A surface that mixes oily side chains with carboxylates poses a double problem: a partner must cover the nonpolar atoms while leaving each charge with water or a counter-charge. This site on a UPF0175 family protein from a Chloroflexota bacterium is such a surface, spread over helices and the extended loop between them.

The target sequence is: MTTDEVVLEVRLPRELALAMQTAGLEETALPDEMRKALAISLFRRGLFSIGKAAELAGVPLAEFMELLVENRVPVAEYSPEEVERDAATIERAER

The starting design, a helical minibinder of 88 residues, is: MIEEAKKLIKKYEEKAEKENDPDLKKIIKIATDNLKDLKEALENGEDKEELLKLAMNAAGFFKILFEEAGIGGDAWKFVLDVVRYLFQ

This is the structural model for those sequences.
């Protein structure tokens, strides 16, 4: 019955939790919203791959990509060196 | 540049329409929509910073598409060429 999971307790000041509910964030939706927010943060910071972040968020990859777009989080940032590296990868695959 | 973006957008819109896997179909649509945003920004003469941001994001989505399904390499290369141009 027990899965390999960690249960985390999050304590919120009551006034802030009420403010969140008034803003439209129902208490029953908070765990999902928190996982999505954390996943987006970890991805943006380069701590999680997009696949691992989608897994934490509990959504398919395509839905996580939508979350990134909605939150204006870039999927990639390139240095000139990374552009050349990826371009070389493409050229090898096209042969 | 804008001509090639139009061709690629049409190509990947058609691929999305024909795709039966709903997850892959959505990935193609998201990548294509980001290429459309880049094309519109190019047409509107947006500044270099905005163009670079849009181009890098489009490249990232086509990279994901390539890694997941082995398609989109031509669009990925095109957008990387745009990023390369904007670095100059």
């Amino acid at each position: 019955m027990t899965t390999d999971e960690v249960v985390l307790e999050v304590r919120l000041p009551r006034e802030l939790a009420l403010a969140m509910q008034t803003a439209g964030l129902e208490e029953t939706a908070l765990p999902d919203e928190m996982r999505k927010a954390l996943a987006i943060s970890l991805f943006r910071r380069g701590l999680f791959s997009i696949g691992k972040a989608a897994e934490l968020a509990g959504v398919p990859l395509a839905e996580f990509m939508e979350l990134l777009v909605e939150n204006r989080v870039p999927v990639a940032e390139y240095s000139p060196e990374e552009v050349e590296r990826d371009a070389a990868t493409i050229e090898r695959a096209e042969r | 540049m804008i001509e090639e973006a139009k061709k690629l957008i049409k190509k990947y819109e058609e691929k999305a329409e024909k795709e039966n896997d709903p997850d892959l179909k959505k990935i193609i649509k998201i990548a294509t929509d980001n290429l459309k945003d880049l094309k519109e920004a190019l047409e509107n003469g947006e500044d270099k910073e905005e163009l670079l941001k849009l181009a890098m994001n489009a490249a990232g989505f086509f990279k994901i598409l390539f890694e997941e399904a082995g398609i989109g390499g031509d669009a990925w290369k095109f957008v990387l060429d745009v990023v390369r141009y904007l670095f100059q």

The binder faces the site with its second, third and fourth helices, and each trial mutates the best design so far. All complexes here are computed models, and all binding outcomes are predictions, not measurements.

In the first trial, M56E is predicted to be neutral for binding. Like methionine, the glutamate on the binder's third helix lies against target Glu77 and Tyr78, and it adds a hydrogen bond to the Tyr78 backbone. Placing a charge beside Glu77 may offset that bond. The starting design stays.

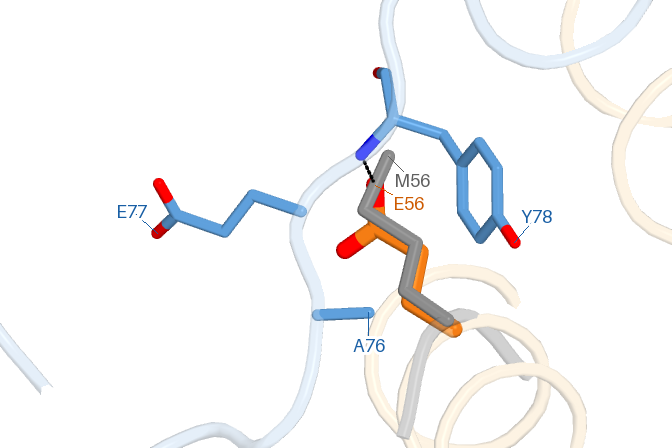
M56E beside target Ala76, Glu77 and Tyr78, with the old side chain gray, the new one orange and target residues blue. Each close-up shows one of several predicted models, with close polar atoms joined by dashes; the description keeps to bonds found in a majority of the models.

For R84N, the predicted result is parity with the starting design. Binder Arg84, on the fourth helix, forms a salt bridge with target Glu84, whereas asparagine only grazes target Val83. The bridge appears to contribute little, as is common for ion pairs open to water.

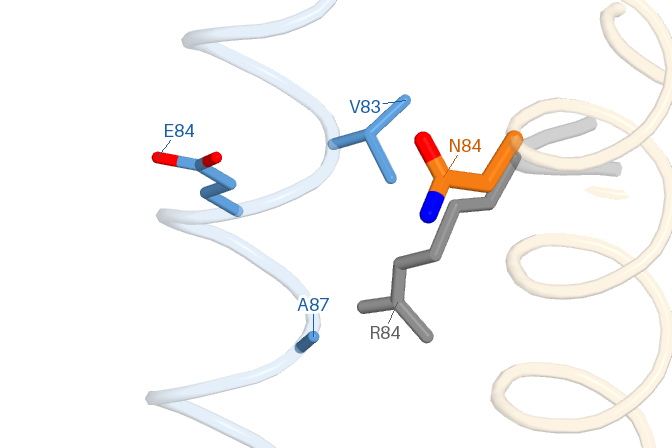
R84N with target Val83, Glu84 and Ala87.

Relative to the starting design, K63D makes the modelled interaction far weaker. Lys63, on the binder's third helix, rests against target Asp86 and pairs with its charge. Aspartate would turn attraction into repulsion, a likely reason why the variant has no reliable bound arrangement.

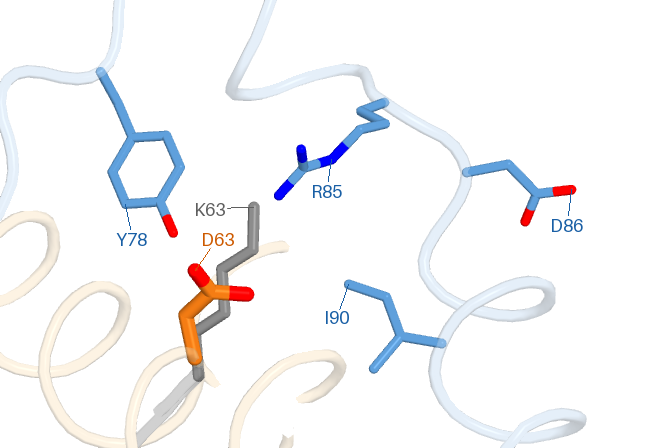
K63D with target Tyr78, Arg85, Asp86 and Ile90.

N34Y is predicted to be strongly unfavorable for binding. Asn34, on the binder's second helix, only brushes target Val69. There may be no room for an aromatic ring, but the variant cannot be placed with confidence, so its contacts cannot confirm this.

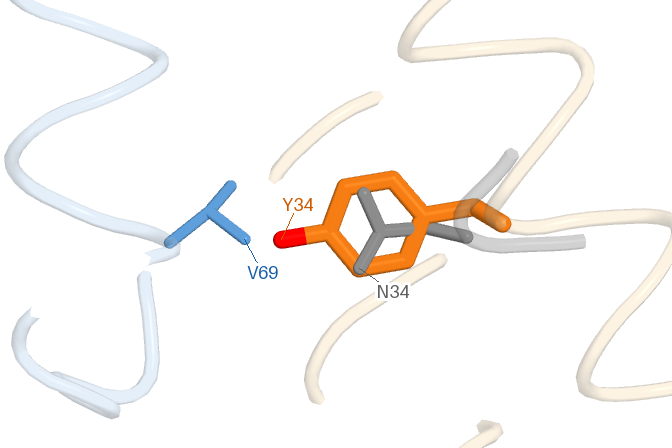
N34Y near target Val69.

With F61W, computed binding is on a par with the starting design. Binder Phe61, on the third helix, sits among target Met65, Val69 and Val75. Tryptophan gives up Val69 and reaches target Ile50 and Leu68, while neighboring contacts shift. This nonpolar patch seems to accept either ring, and phenylalanine stays.

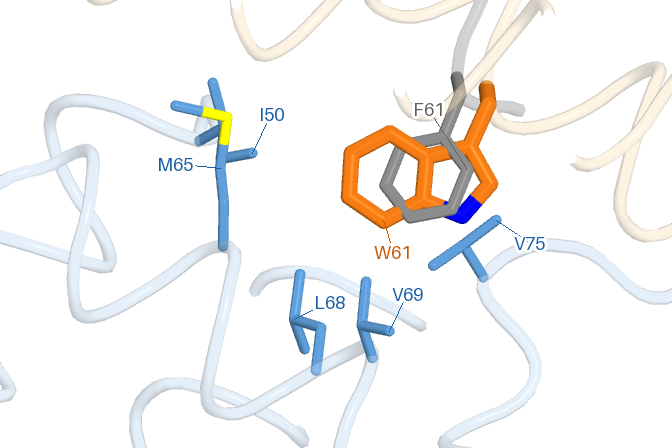
F61W among target Ile50, Met65, Leu68, Val69 and Val75.

Together, N34V and F87V make the predicted interaction weaker. Binder Asn34 has little contact to lose, while Phe87, at the end of the fourth helix, covers target Ser79, Pro80 and Val83. Losing that ring is a plausible cost, but the complex is uncertain and neither mutation is tested alone.

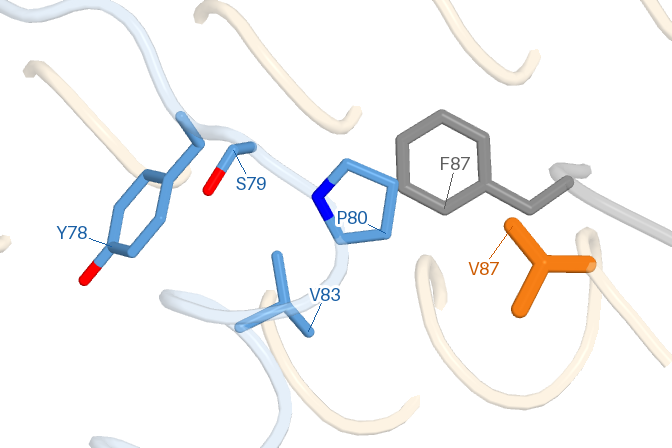
F87V with target Tyr78, Ser79, Pro80 and Val83.

I27L is unfavorable for predicted binding. On the binder's second helix, Ile27 meets target Leu61, Ala62 and Met65, and leucine keeps only the latter two. Since the side chains are isomers, the loss probably reflects shape and the missing contact with Leu61.

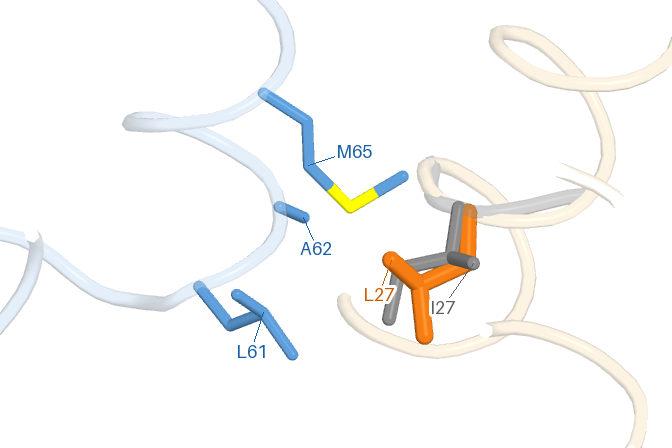
I27L against target Leu61, Ala62 and Met65.

The K77H variant comes out level with the starting design in predicted binding. Both lysine and histidine lean on target Ile90 from the binder's fourth helix, suggesting that this contact does not need a full positive charge. Lysine is retained.

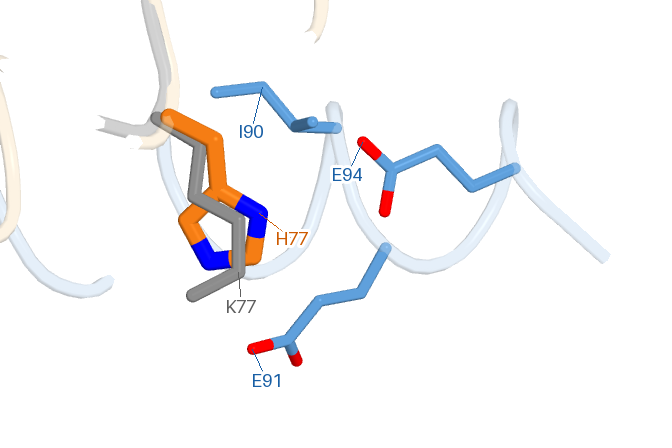
K77H with target Ile90, Glu91 and Glu94.

A59E makes the computed interaction much weaker than that of the starting design. The methyl group of binder Ala59, on the third helix, fits against target Tyr78. Glutamate probably crowds the ring and brings negative charge near target Asp86, although no dependable model of this complex emerges.

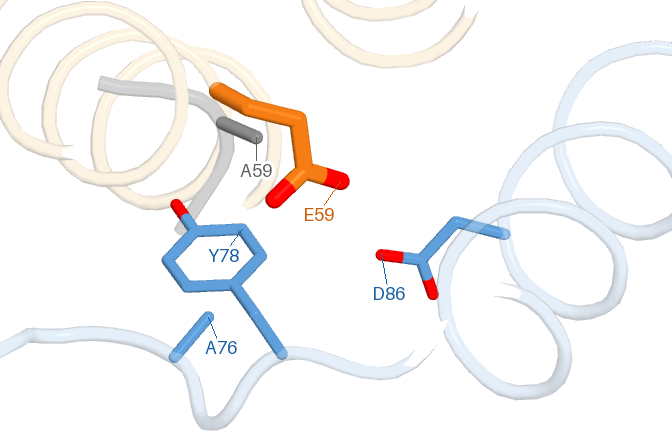
A59E with target Ala76, Tyr78 and Asp86.

F87E is expected to be unfavorable for binding. Where binder Phe87 spreads over target Ser79, Pro80 and Val83, glutamate merely skims Tyr78 and Pro80. Aromatic faces pack well against proline, and a carboxylate is presumably a poor substitute.

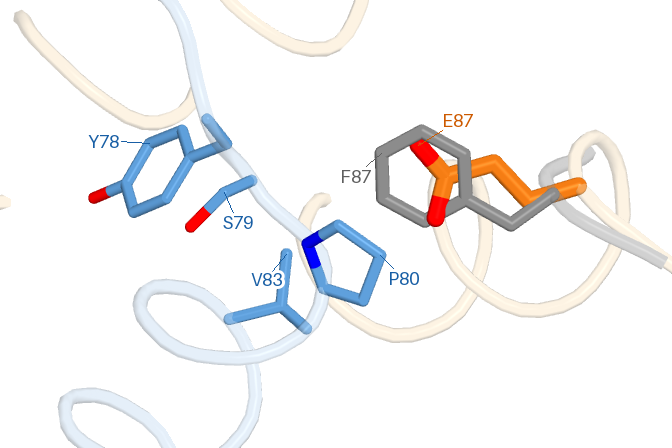
F87E with target Tyr78, Ser79, Pro80 and Val83.

For M56E combined with V83I, the predicted result is a gain over the starting design. Binder Glu56 again forms a hydrogen bond to the backbone of target Tyr78, and binder Phe87 again gains contact with that residue. On the fourth helix, binder Ile83 keeps the valine's contact with the target's own Val83 and also reaches Tyr78. Because M56E alone is neutral, the isoleucine's extra carbon probably supplies the gain, by itself or in concert with the glutamate. Both mutations are carried forward.

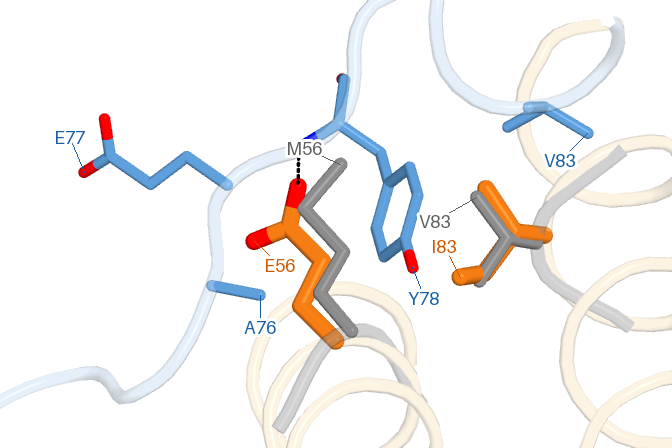
M56E and V83I with target Ala76, Glu77, Tyr78 and Val83.

Relative to this new best design, I30E with R84N makes the modelled interaction weaker. Binder Ile30, on the second helix, lies across target Met65 and Glu66, and its replacement sets one carboxylate close to another. The salt bridge to target Glu84 goes, as does the hydrogen bond from binder Asn57 to the backbone of target Val75. R84N alone is neutral in the starting design, so I30E is the likelier cause.

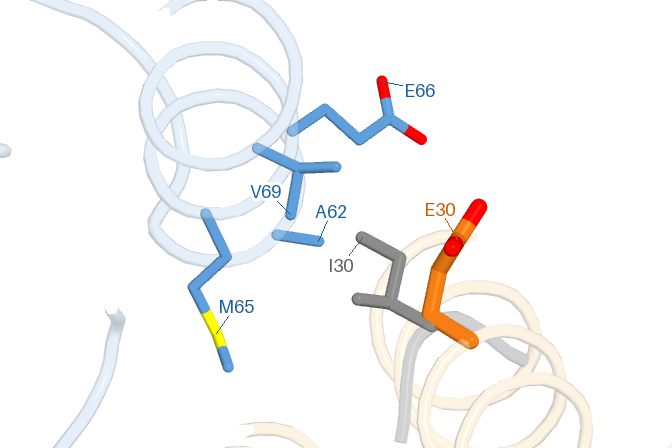
I30E with target Ala62, Met65, Glu66 and Val69.

I27M is predicted to be favorable for binding. In the best design so far, binder Ile27 contacts only target Ala62 and Met65, and the longer, flexible methionine extends to Leu61 as well. Leucine misses Leu61 and fares worse, so both trials point to the value of covering all three residues. I27M is carried forward.

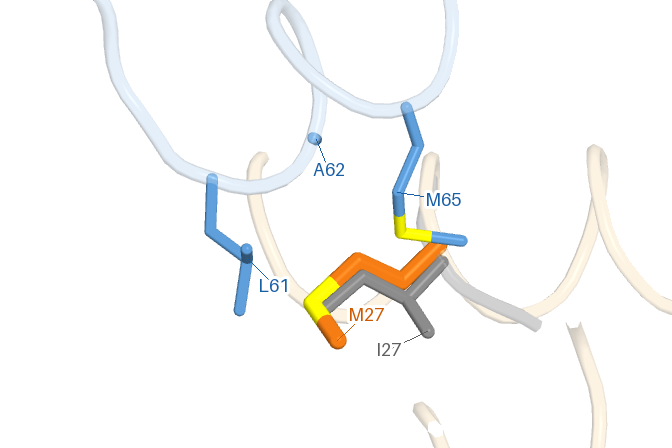
I27M against target Leu61, Ala62 and Met65.

Pairing G60A with F66L gives a large loss in predicted binding against the best design so far. Both lie on the binder's third helix. Gly60 lightly touches target Val75 and Ala76, and alanine presses on Val75, perhaps displacing the loop. Leucine loses the contact of binder Phe66 with target Ala93, and the hydrogen bond between binder Trp76 and target Tyr78 also disappears. Either mutation, or both, could be responsible.

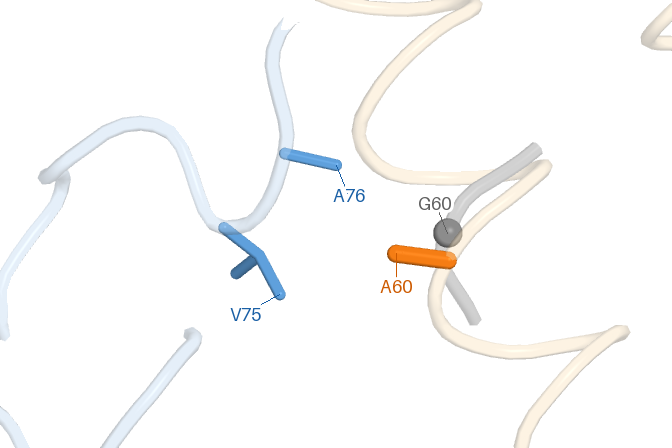
G60A beside target Val75 and Ala76.

K7R makes the computed interaction neither stronger nor weaker. The position is on the binder's first helix, where neither side chain has lasting contact with the target, and the mutation is not kept.

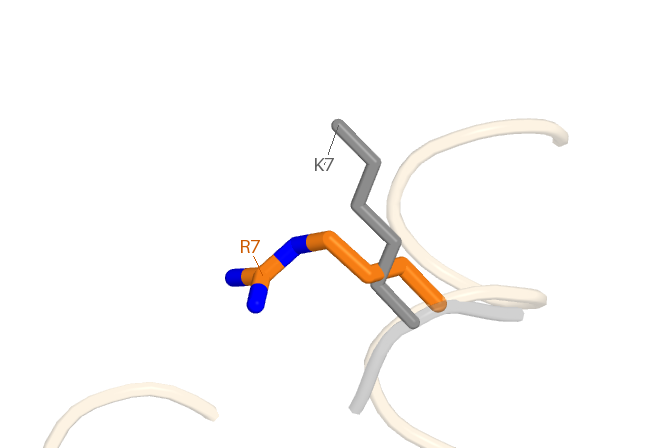
K7R, with no target residue near enough to be drawn.

I64K with F87L is predicted to be highly unfavorable for binding. On the binder's third helix, Lys64 still meets target Ile50 as isoleucine does, but brings a charge to a nonpolar contact. Binder Leu87 holds target Pro80 while losing Tyr78 and Ser79. Partial burial of the charge and reduced packing may both contribute, and the trial does not separate them.

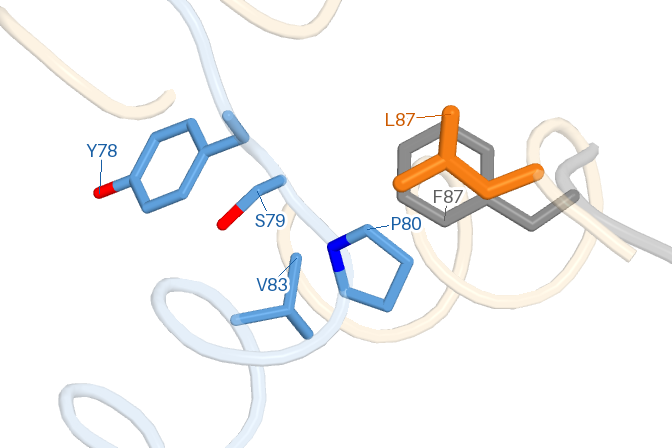
F87L with target Tyr78, Ser79, Pro80 and Val83.

For E68A, the computed result is a gain over the best design so far. Glu68, on the binder's third helix, lies against target Leu61, which alanine scarcely reaches. Added packing therefore cannot explain the gain. It may come from removing a carboxylate from beside a nonpolar residue on an acidic target. E68A is carried forward.

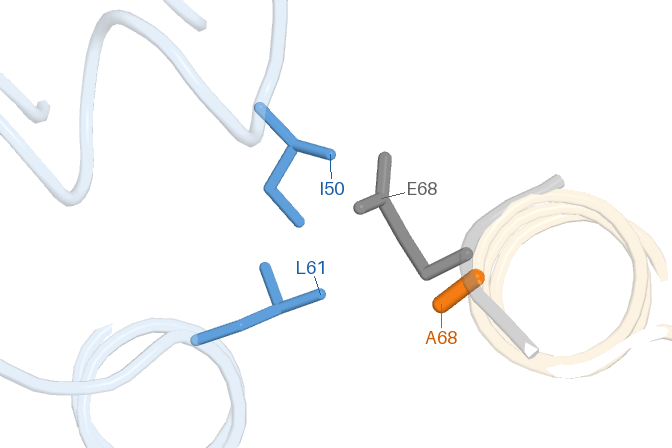
E68A with target Ile50 and Leu61.

Relative to that design, K26R makes the predicted interaction weaker. From the binder's second helix, both lysine and arginine contact target Ala62 and form a salt bridge with target Glu66. The contacts do not explain the difference.

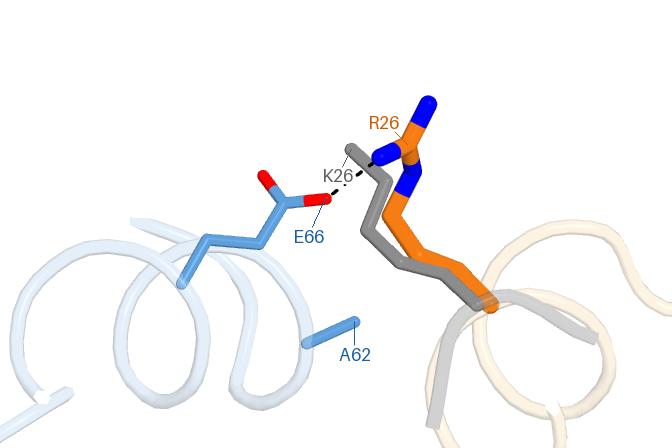
K26R with target Ala62 and Glu66.

N44A is neutral for modelled binding. Neither side chain at this position on the binder's second helix engages the target consistently, and asparagine stays.

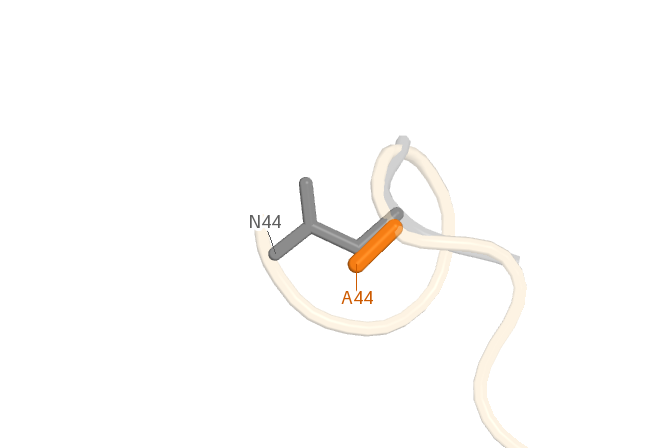
N44A, with no target residue close enough to appear.

The best design overall carries I27M, M56E, E68A and V83I. It is predicted to bind far better than the starting design, and its interface is modelled with confidence.

Its sequence is: MIEEAKKLIKKYEEKAEKENDPDLKKMIKIATDNLKDLKEALENGEDKEELLKLAENAAGFFKILFEAAGIGGDAWKFVLDVIRYLFQ

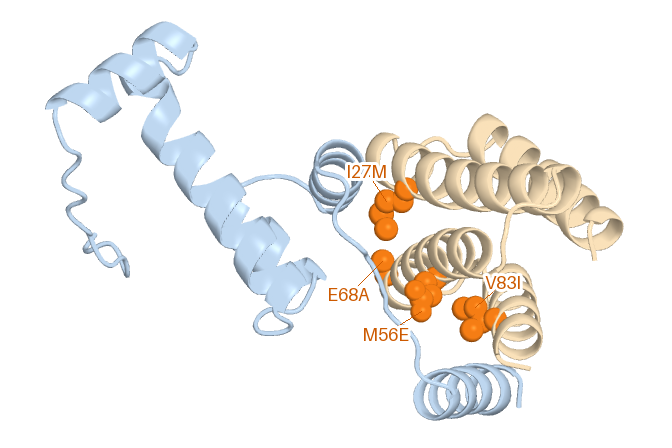
The final complex, with the target pale blue, the binder pale orange and the side chains that differ from the start as orange spheres.

The predictions favor a binder that fits closely around target Tyr78 and its loop. On the binder, this means a small Ala59, an isoleucine at position 83 and an aromatic Phe87, with Leu80 alongside and hydrogen bonds from Glu56, Asn57 and Trp76. The target's nonpolar patch of Ile50, Leu61, Met65 and Val69 is best served by hydrophobic side chains at binder positions 27, 30, 61 and 64, with methionine preferred at 27 and alanine over glutamate at nearby 68. Among the charges, the models favor binder Lys63 opposite target Asp86 and binder Lys26 opposite target Glu66, whereas the binder's Lys77 and Arg84 appear replaceable.

The predictions disfavor acidic side chains at binder positions 59, 63, 87 and probably 30, as well as tyrosine at 34, leucine at 27 and arginine at 26. They also count against G60A with F66L and I64K with F87L, though only as pairs. Overall, they favor covering the target's nonpolar residues with side chains of matching shape and keeping the two lysines that meet its carboxylates.